Substitutions in a minibinder against a DUF4440 domain-containing protein

Our target was a DUF4440 domain-containing protein from Paramuricea clavata.

Target sequence: MADVKAELQSRVAKLGECFVDKKPEEIINFYTDDCRVLPPGAPAVQGKEALKAFFGAMMKFVEKVDKVENNVLEIISMDGDLATSMNTDTTYDADGKIVVTNKSLTVWKKVDGLWQIHWTAWNGDKAAPTPA

Starting binder sequence: SIDLDNAYEAMRGGNFAVALKYFERILNKIEKEGKEEEYQDVLEGIYGILEFLAQTDPEIKKIAEELKKKLDNGEKVTVEELKKALEAIRKALQ

Folding the sequences together gives this model.
Amino acid sequence: MADVKAELQSRVAKLGECFVDKKPEEIINFYTDDCRVLPPGAPAVQGKEALKAFFGAMMKFVEKVDKVENNVLEIISMDGDLATSMNTDTTYDADGKIVVTNKSLTVWKKVDGLWQIHWTAWNGDKAAPTPA
Amino acid sequence: SIDLDNAYEAMRGGNFAVALKYFERILNKIEKEGKEEEYQDVLEGIYGILEFLAQTDPEIKKIAEELKKKLDNGEKVTVEELKKALEAIRKALQ
């Protein structure tokens, strides 16, 4: 359990670097081929090609992003090659200001000895702002 | 601007529906006041969402291809065209 948590933590830390570096083609390699990603305000994303387009769109405004901090807070369950975790992620700008903080439920699948994200759903810690 | 900051936060969080609301507010300001400083940011945001939805929506794919053709030809995409693309995205997200 502790070794798996450290491994998952290393995976999400590297994923965060890819977001900062705006490399959607590298980001998709953290996910299984038949992955599903469930964002809060867009349709479910199935598979790596759609995921690449989704993260490409998401990252269009990241030129001022300085840091993405991803944390595996808790492993909820493990069974063989499957693990489920609760994660958080926080995006910071160059001034150290928080842009967004999310919480997520992530299902991991071990494929060829490497833990990959199989399903994930996230939402923000704050209510989405409503324009006047 | 605050609207762009809010669109940025929404985009980074994967909440494209909320981001569109702020993009529309920015487009309205460009149209009414001529403040085009944020035009490129809005174009890129809308186009990115179009490319994502085009993966599964043929009507969105046509719109994305039309915009890409104009951009490749050095043609300006008008605010009116961006608003039409925004409305198509909004319908697809409902």
């Amino acid at each position: 359990m502790a070794d798996v948590k450290a491994e998952l933590q290393s995976r999400v830390a590297k994923l965060g670097e890819c977001f900062v570096d705006k490399k959607p083609e590298e980001i998709i390699n953290f996910y299984t081929d038949d992955c599903r990603v469930l964002p809060p305000g867009a349709p479910a994303v199935q598979g790596k090609e759609a995921l690449k387009a989704f993260f490409g769109a998401m990252m269009k405004f990241v030129e001022k992003v300085d840091k993405v901090e991803n944390n595996v807070l808790e492993i909820i369950s493990m069974d063989g090659d499957l693990a489920t975790s609760m994660n958080t992620d926080t995006t910071y700008d160059a001034d150290g200001k928080i842009v967004v903080t999310n919480k997520s439920l992530t299902v991991w699948k071990k494929v060829d000895g490497l833990w990959q994200i199989h399903w994930t759903a996230w939402n923000g810690d704050k209510a989405a702002p409503t324009p006047a | 601007s605050i609207d762009l900051d809010n669109a940025y936060e929404a985009m980074r969080g994967g909440n494209f529906a909320v981001a569109l609301k702020y993009f529309e507010r920015i487009l309205n300001k460009i149209e009414k006041e001529g403040k085009e400083e944020e035009y490129q940011d809005v174009l890129e945001g809308i186009y990115g969402i179009l490319e994502f939805l085009a993966q599964t929506d043929p009507e969105i794919k046509k719109i994305a291809e039309e915009l890409k053709k104009k951009l490749d030809n050095g043609e300006k995409v008008t605010v009116e065209e961006l608003k039409k693309a925004l409305e198509a995205i909004r319908k697809a997200l409902q």

All the structures and effects I describe came from prediction rather than measurement, and real binding may differ.

The first mutant combined M11D, R12H and F23W in the binder, and was predicted to be strongly affinity-reducing. M11 had rested against the target's A57 and F61, whereas aspartate only grazed A57 and M58. Histidine gave up R12's hydrogen bond to target T91 and lay against F61 and V65, while W23 kept the contact with F61. A charge beside hydrophobic residues was plausibly costly, though no substitution was tested alone.

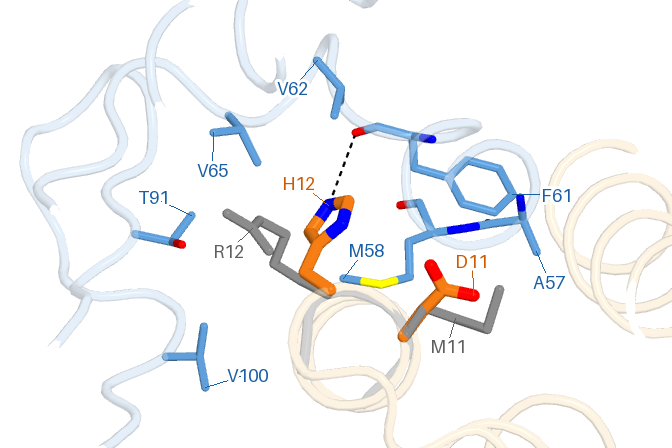
R12H and M11D near target A57, M58, F61, T91 and V100, with old side chains in gray, new ones in orange and target residues in blue. The close-ups each come from a single predicted structure, whose polar contacts are dashed; only those that persist from model to model count as bonds in the text.

Introduced into the starting design, R12Q and F52L produced a large loss in predicted binding. R12 had reached the target's T91 and V100, and F52 had covered P43, V45, A53 and F54. Both replacements were smaller and may have left gaps, but the model could not place this mutant reliably.

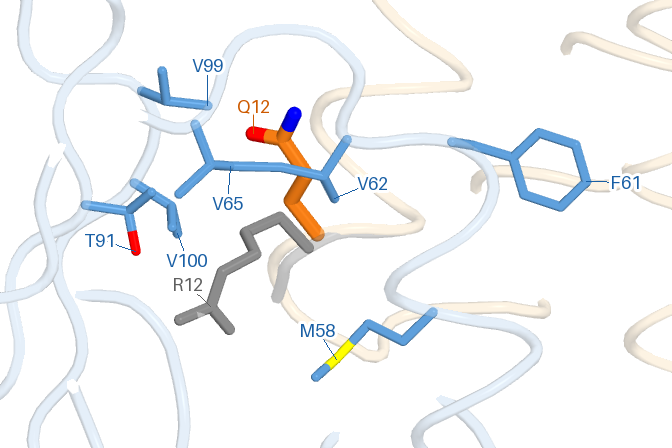
R12Q with target V62, V65, T91 and V100.

Against the starting design, E9D with L93N came out equivalent in predicted affinity. The shorter aspartate scarcely reached the target's V99, and asparagine let go of P43. The binder's A17 settled against target G41, while R12 lost its hold on T91 and V100. Apparently those lost contacts could be spared here.

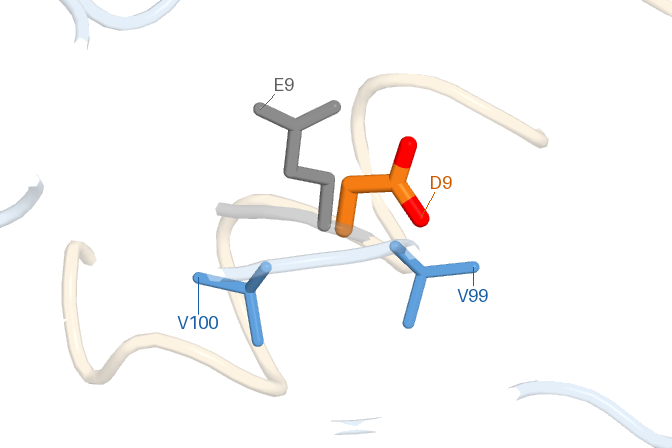
E9D beside target V99 and V100.

For the mutant carrying Y8N, E9F and G14A, the computed affinity declined sharply. Previously, Y8 had leaned on the target's F61, E9 had touched V99, and G14 had made a backbone hydrogen bond with G41. No dependable complex emerged. Glycine allows backbone angles that alanine resists, so the binder's loop may have been strained, but either of the other substitutions could have been responsible.

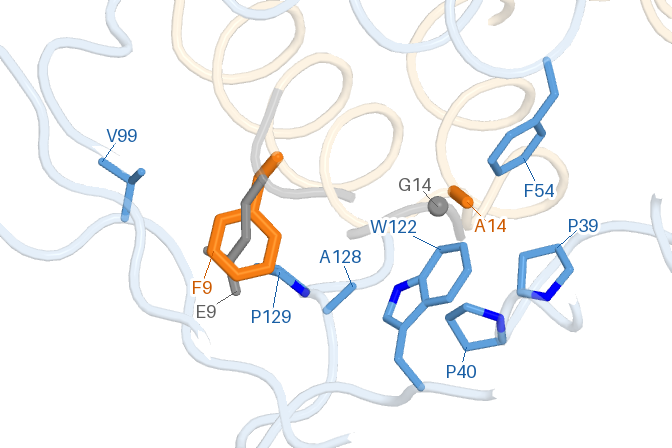
G14A and E9F with target P39, P40, V99 and W122.

Once L93N was made on its own, the predicted interaction was preserved as in the starting design. Leucine, on the binder's last helix, had touched the target's P43, and the polar asparagine found no lasting partner. That hydrophobic contact therefore seemed to contribute little.

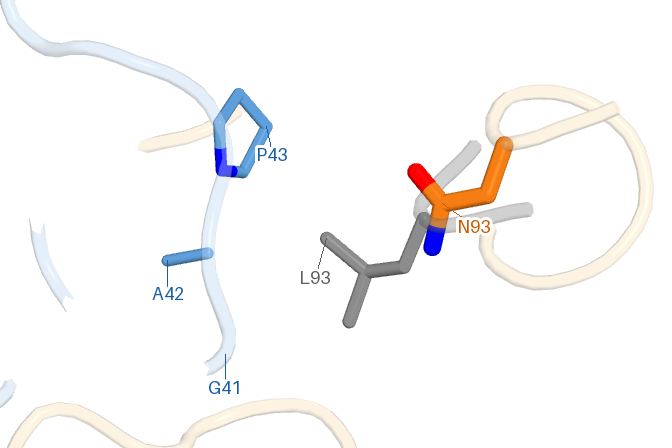
L93N near target G41, A42 and P43.

The next mutant, Y22N, was classed by the prediction as affinity-enhancing. On the binder's second helix, tyrosine had hydrogen-bonded to the backbone of target P129 and lain against P129 and P131. Asparagine kept the hydrogen bond and the P131 contact, while the binder's G14 lost its bond to G41. A compact polar group may suit this proline-rich tail, although the contacts alone did not explain the gain. This became the best design so far.

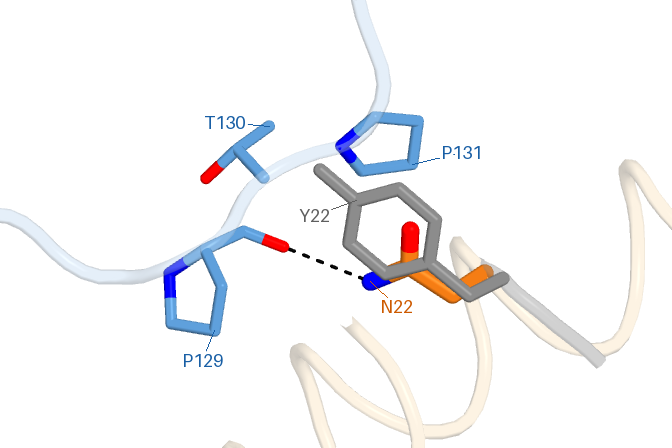
Y22N alongside target P129, T130 and P131.

Added to that design, L4Y and Y8E produced a gain in predicted binding. On the first helix, L4 had made no consistent contact, but tyrosine reached the target's F61. Glutamate at position 8 kept F61 and added V62 and V99. The binder's A7 also met F61, and D5 formed a salt bridge with target K97, though M11 lost A57 and Q55 lost A50. Enclosing the F61 ring more fully probably helped. Both substitutions were carried forward, their separate contributions unknown.

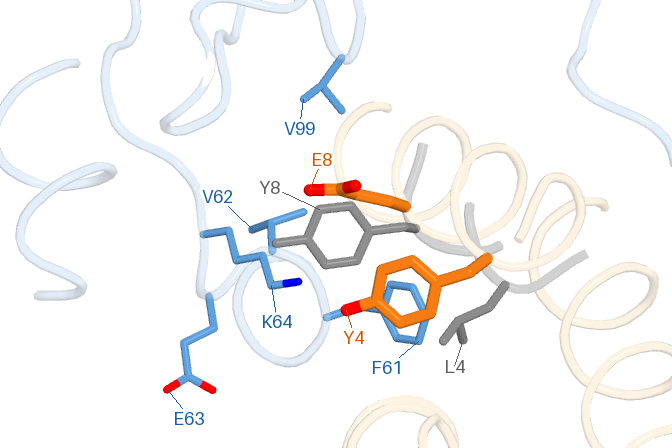
Y8E and L4Y around target F61, V62, E63, K64 and V99.

Compared with the best design so far, N6Y was predicted to bind more weakly. Asparagine had touched the target's P129, and tyrosine spread across P129, T130 and P131. Meanwhile the binder's V18 gained A128, but K21 lost P131 and D5 lost its salt bridge. The bulky ring may have disturbed its neighbors, so that extra contact at one position came at a cost elsewhere.

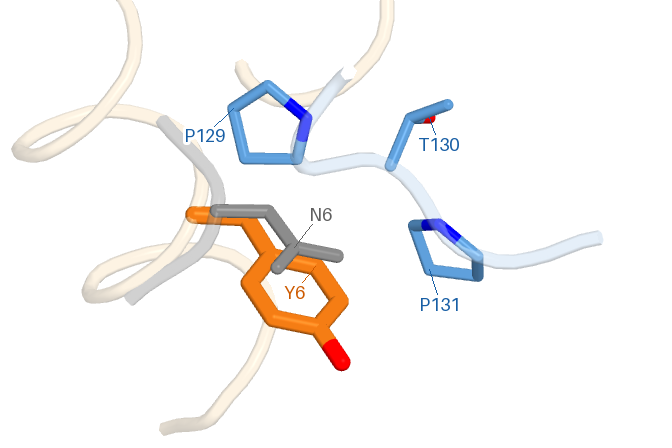
N6Y beside target P129, T130 and P131.

For the M11R, R25H and E44R mutant, the modelled affinity fell steeply. R11 stayed on the target's F61 and hydrogen-bonded to the backbone of A57, and H25 retained P131. R44 replaced a glutamate that had sat near the like-charged E63, and touched F61. The binder's E51 gained a salt bridge with K60, but D5 lost its own and A7 left F61. Crowding positive charges around a hydrophobic ring may have outweighed the new polar bonds.

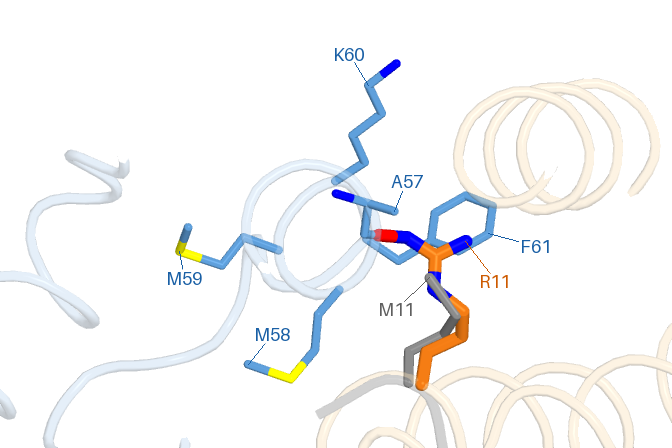
M11R with target A57, M58, K60 and F61.

Once Y4K, F23N and E51Q were made, the predicted interaction was severely undermined. Y4 and F23 had both contacted the target's F61, whereas E51 had only brushed A53. There was no trustworthy arrangement to inspect afterward, but removing aromatic partners of F61 seemed the likeliest cause.

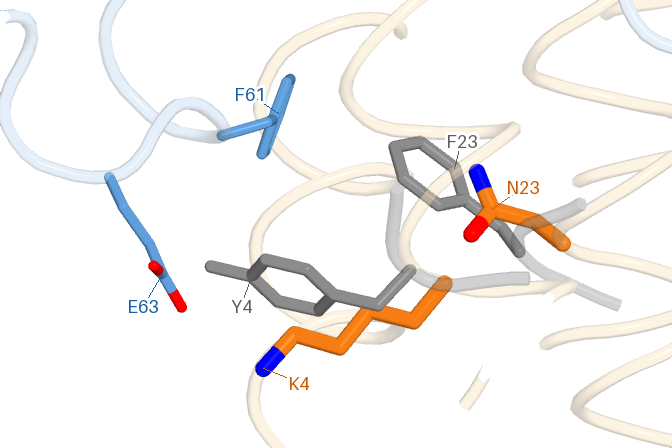
Y4K and F23N near target F61 and E63.

The F16M and N22G mutant was predicted to be strongly affinity-reducing. Methionine kept the backbone hydrogen bond to the target's G41 and the contacts with A42 and F54, but did not reach A57 and M58 as phenylalanine had. Glycine abandoned P129 and P131. Despite new contacts to the target's tail from N6 and V18, the binder also lost the D5 salt bridge and R12's hydrogen bond. An underfilled hydrophobic patch and a more flexible helix could each have contributed.

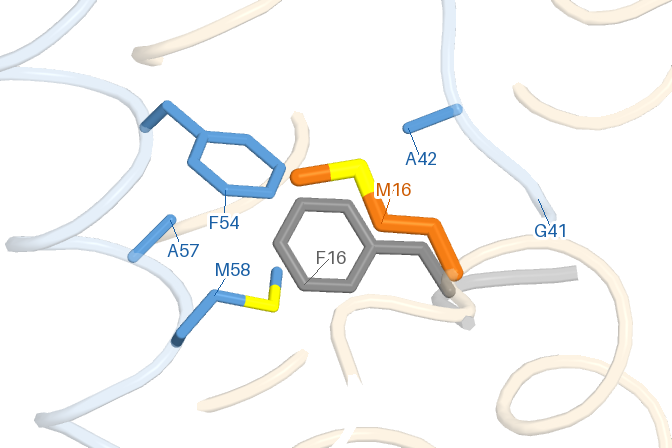
F16M among target G41, A42, F54, A57 and M58.

Introduced into the best design so far, E44D produced no net change in predicted binding. The glutamate, on the third helix, had been close to the target's E63, while the shorter aspartate lightly touched K60. Any relief from charge repulsion was apparently too small to matter, and we stayed with E44.

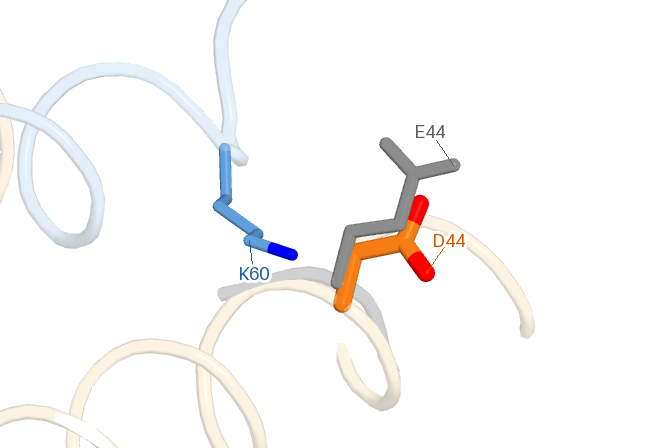
E44D near target K60.

Set against the same design, Y4I, M11W and F52I together were predicted to bind far more weakly. Y4 and M11 had contacted the target's F61, and F52 had spanned P43, V45, A53 and F54. The complex could not be modelled with any certainty. All the replacements were hydrophobic, which suggested that shape mattered as well as oiliness.

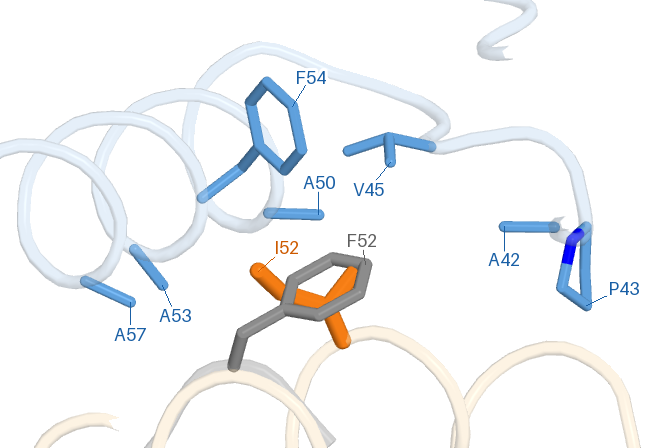
F52I facing target P43, V45, A53 and F54.

For the A17I mutant, the computed affinity held steady. Isoleucine kept alanine's backbone hydrogen bond with the target's G41 and added side-chain contact with it. Since that bond belongs to the main chain, a larger side chain presumably had little to add, and we kept alanine.

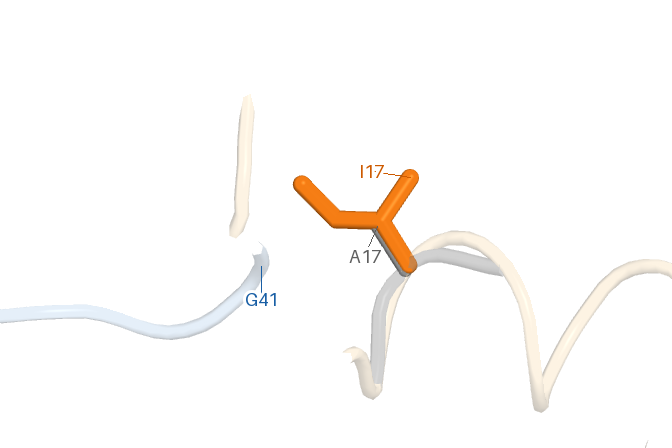
A17I next to target G41.

Once R12H, V18T and N22G were made, the predicted interaction was weakened. Histidine exchanged arginine's contacts with the target's V62, T91 and V100, including the hydrogen bond, for a contact with V99. Threonine only skimmed P129, where valine had rested, and glycine again lost the tail. A new salt bridge from the binder's E9 to target K126 evidently did not compensate, though the losses could not be ranked.

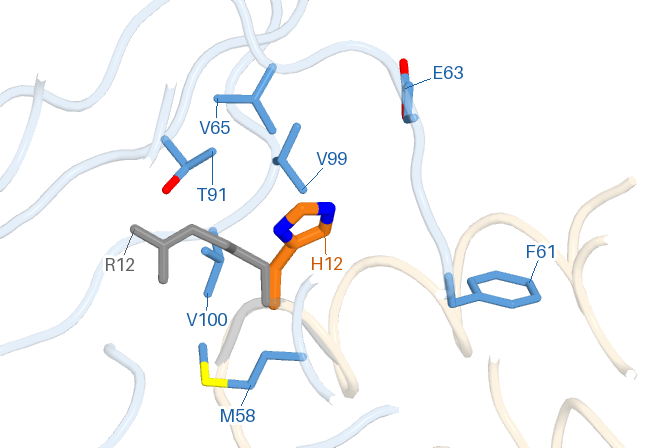
R12H with target V65, T91, V99 and V100.

The K21Q mutant was classed as affinity-neutral in the prediction. Glutamine lay against the target's P131 just as lysine had. That contact probably relied on the carbon stretch they share, with the charge mattering little, and lysine was retained.

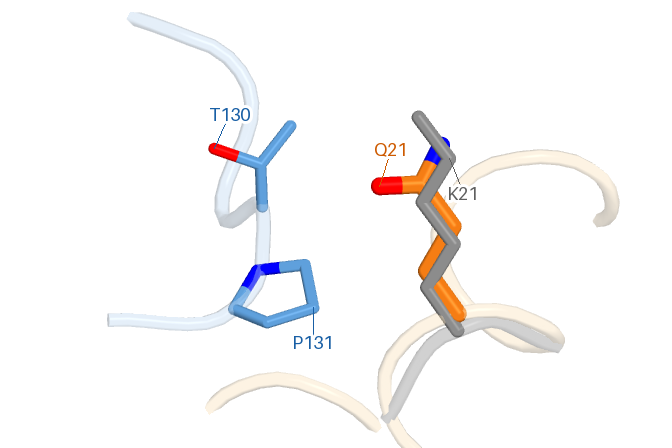
K21Q beside target T130 and P131.

Introduced into the best design so far, R12I, Q55L and L93M produced a gain in predicted binding. Isoleucine gave up the hydrogen bond to the target's T91 but nestled among V62, V65, T91 and V100. L55 lay against E49 and A50, where glutamine had met A53, and M93 kept P43, although F52 lost it. The binder's D5 switched its salt bridge from K97 to K64, and E8 hydrogen-bonded to the K64 backbone. A branched hydrocarbon plausibly suited the valine-lined site, but the credit belonged to the set, which was carried forward whole.

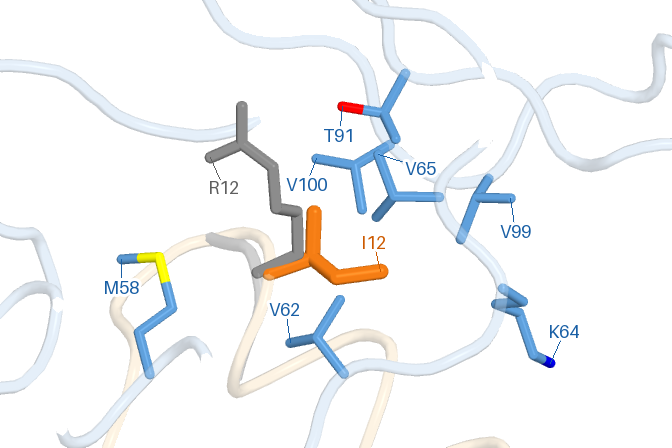
R12I among target V62, V65, T91 and V100.

Relative to this new design, A7R, F16Y and D41Y were predicted to bind much more weakly. The binder's A7 and D41 had both bordered the target's F61, and F16 had sat among A42, F54, A57 and M58. No reliable binding geometry was found. Larger residues may have crowded F61, or tyrosine's hydroxyl may have been unwelcome in the nonpolar site.

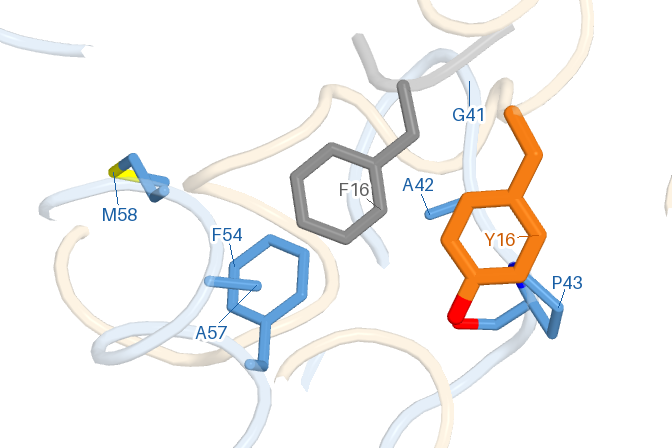
F16Y, laid onto the earlier design's pose, with target A42, F54, A57 and M58.

For the Y4W, I12A and F23W mutant, the predicted affinity was essentially unchanged. Both tryptophans maintained contact with the target's F61, while alanine made only glancing contact with F19, M58, V62, V99 and V100. The binder's E9 traded its K126 salt bridge for contact with V99. Either filling the site at position 12 was not essential, or the larger rings made up the difference. These substitutions were not kept.

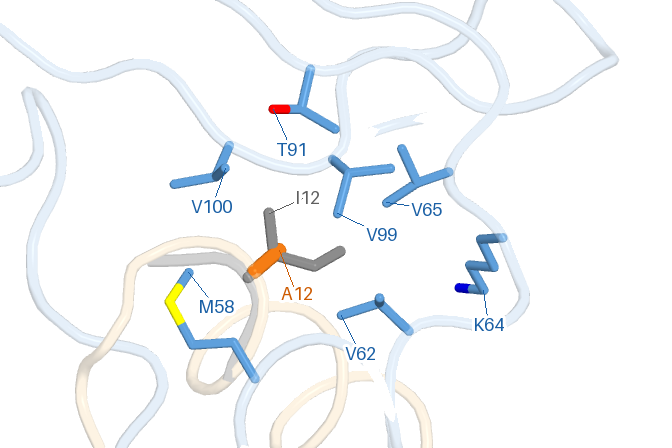
I12A with target M58, V62, V65, T91 and V100.

The best design overall thus carried L4Y, Y8E, R12I, Y22N, Q55L and L93M. It was predicted to bind far better than the starting design, with a confidently modelled interface.

Final binder sequence: SIDYDNAEEAMIGGNFAVALKNFERILNKIEKEGKEEEYQDVLEGIYGILEFLALTDPEIKKIAEELKKKLDNGEKVTVEELKKALEAIRKAMQ

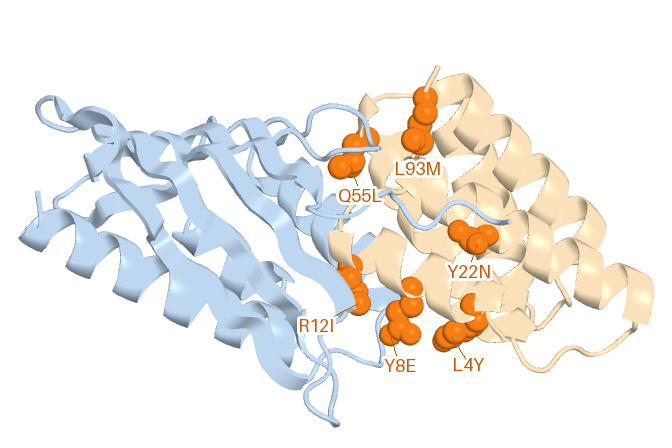
The whole final complex, with the target in pale blue, the binder in pale orange and side chains that differ from the start as orange spheres.

So what did this target want? The predictions favored a largely hydrophobic collar around its F61, with aromatic residues at binder positions 4 and 23, alanine at 7 and methionine at 11. They also favored F16 against the target's A42, F54, A57 and M58, and F52 against V45, A53 and F54. Every mutant that altered 11, 16 or 52 fared far worse, although always with other substitutions present. At position 12, isoleucine belonged to an improved design and alanine to a neutral one, while histidine and glutamine appeared only in poorer ones. Leucine at 55 accompanied that same improvement.

Around this core, the favored polar contacts were backbone bonds from binder positions 16 and 17 to the target's G41 and from G13 to W122, with D5 and E8 engaging K64, E9 pairing with K126, and a compact asparagine at 22 bonding to the P129 backbone. Positions 17, 21, 44 and 93 tolerated the substitutions tried singly. The predictions argued against a bulky ring at 6 and, less directly, against charge at 11, glycine at 22 and stripping the aromatic partners from F61.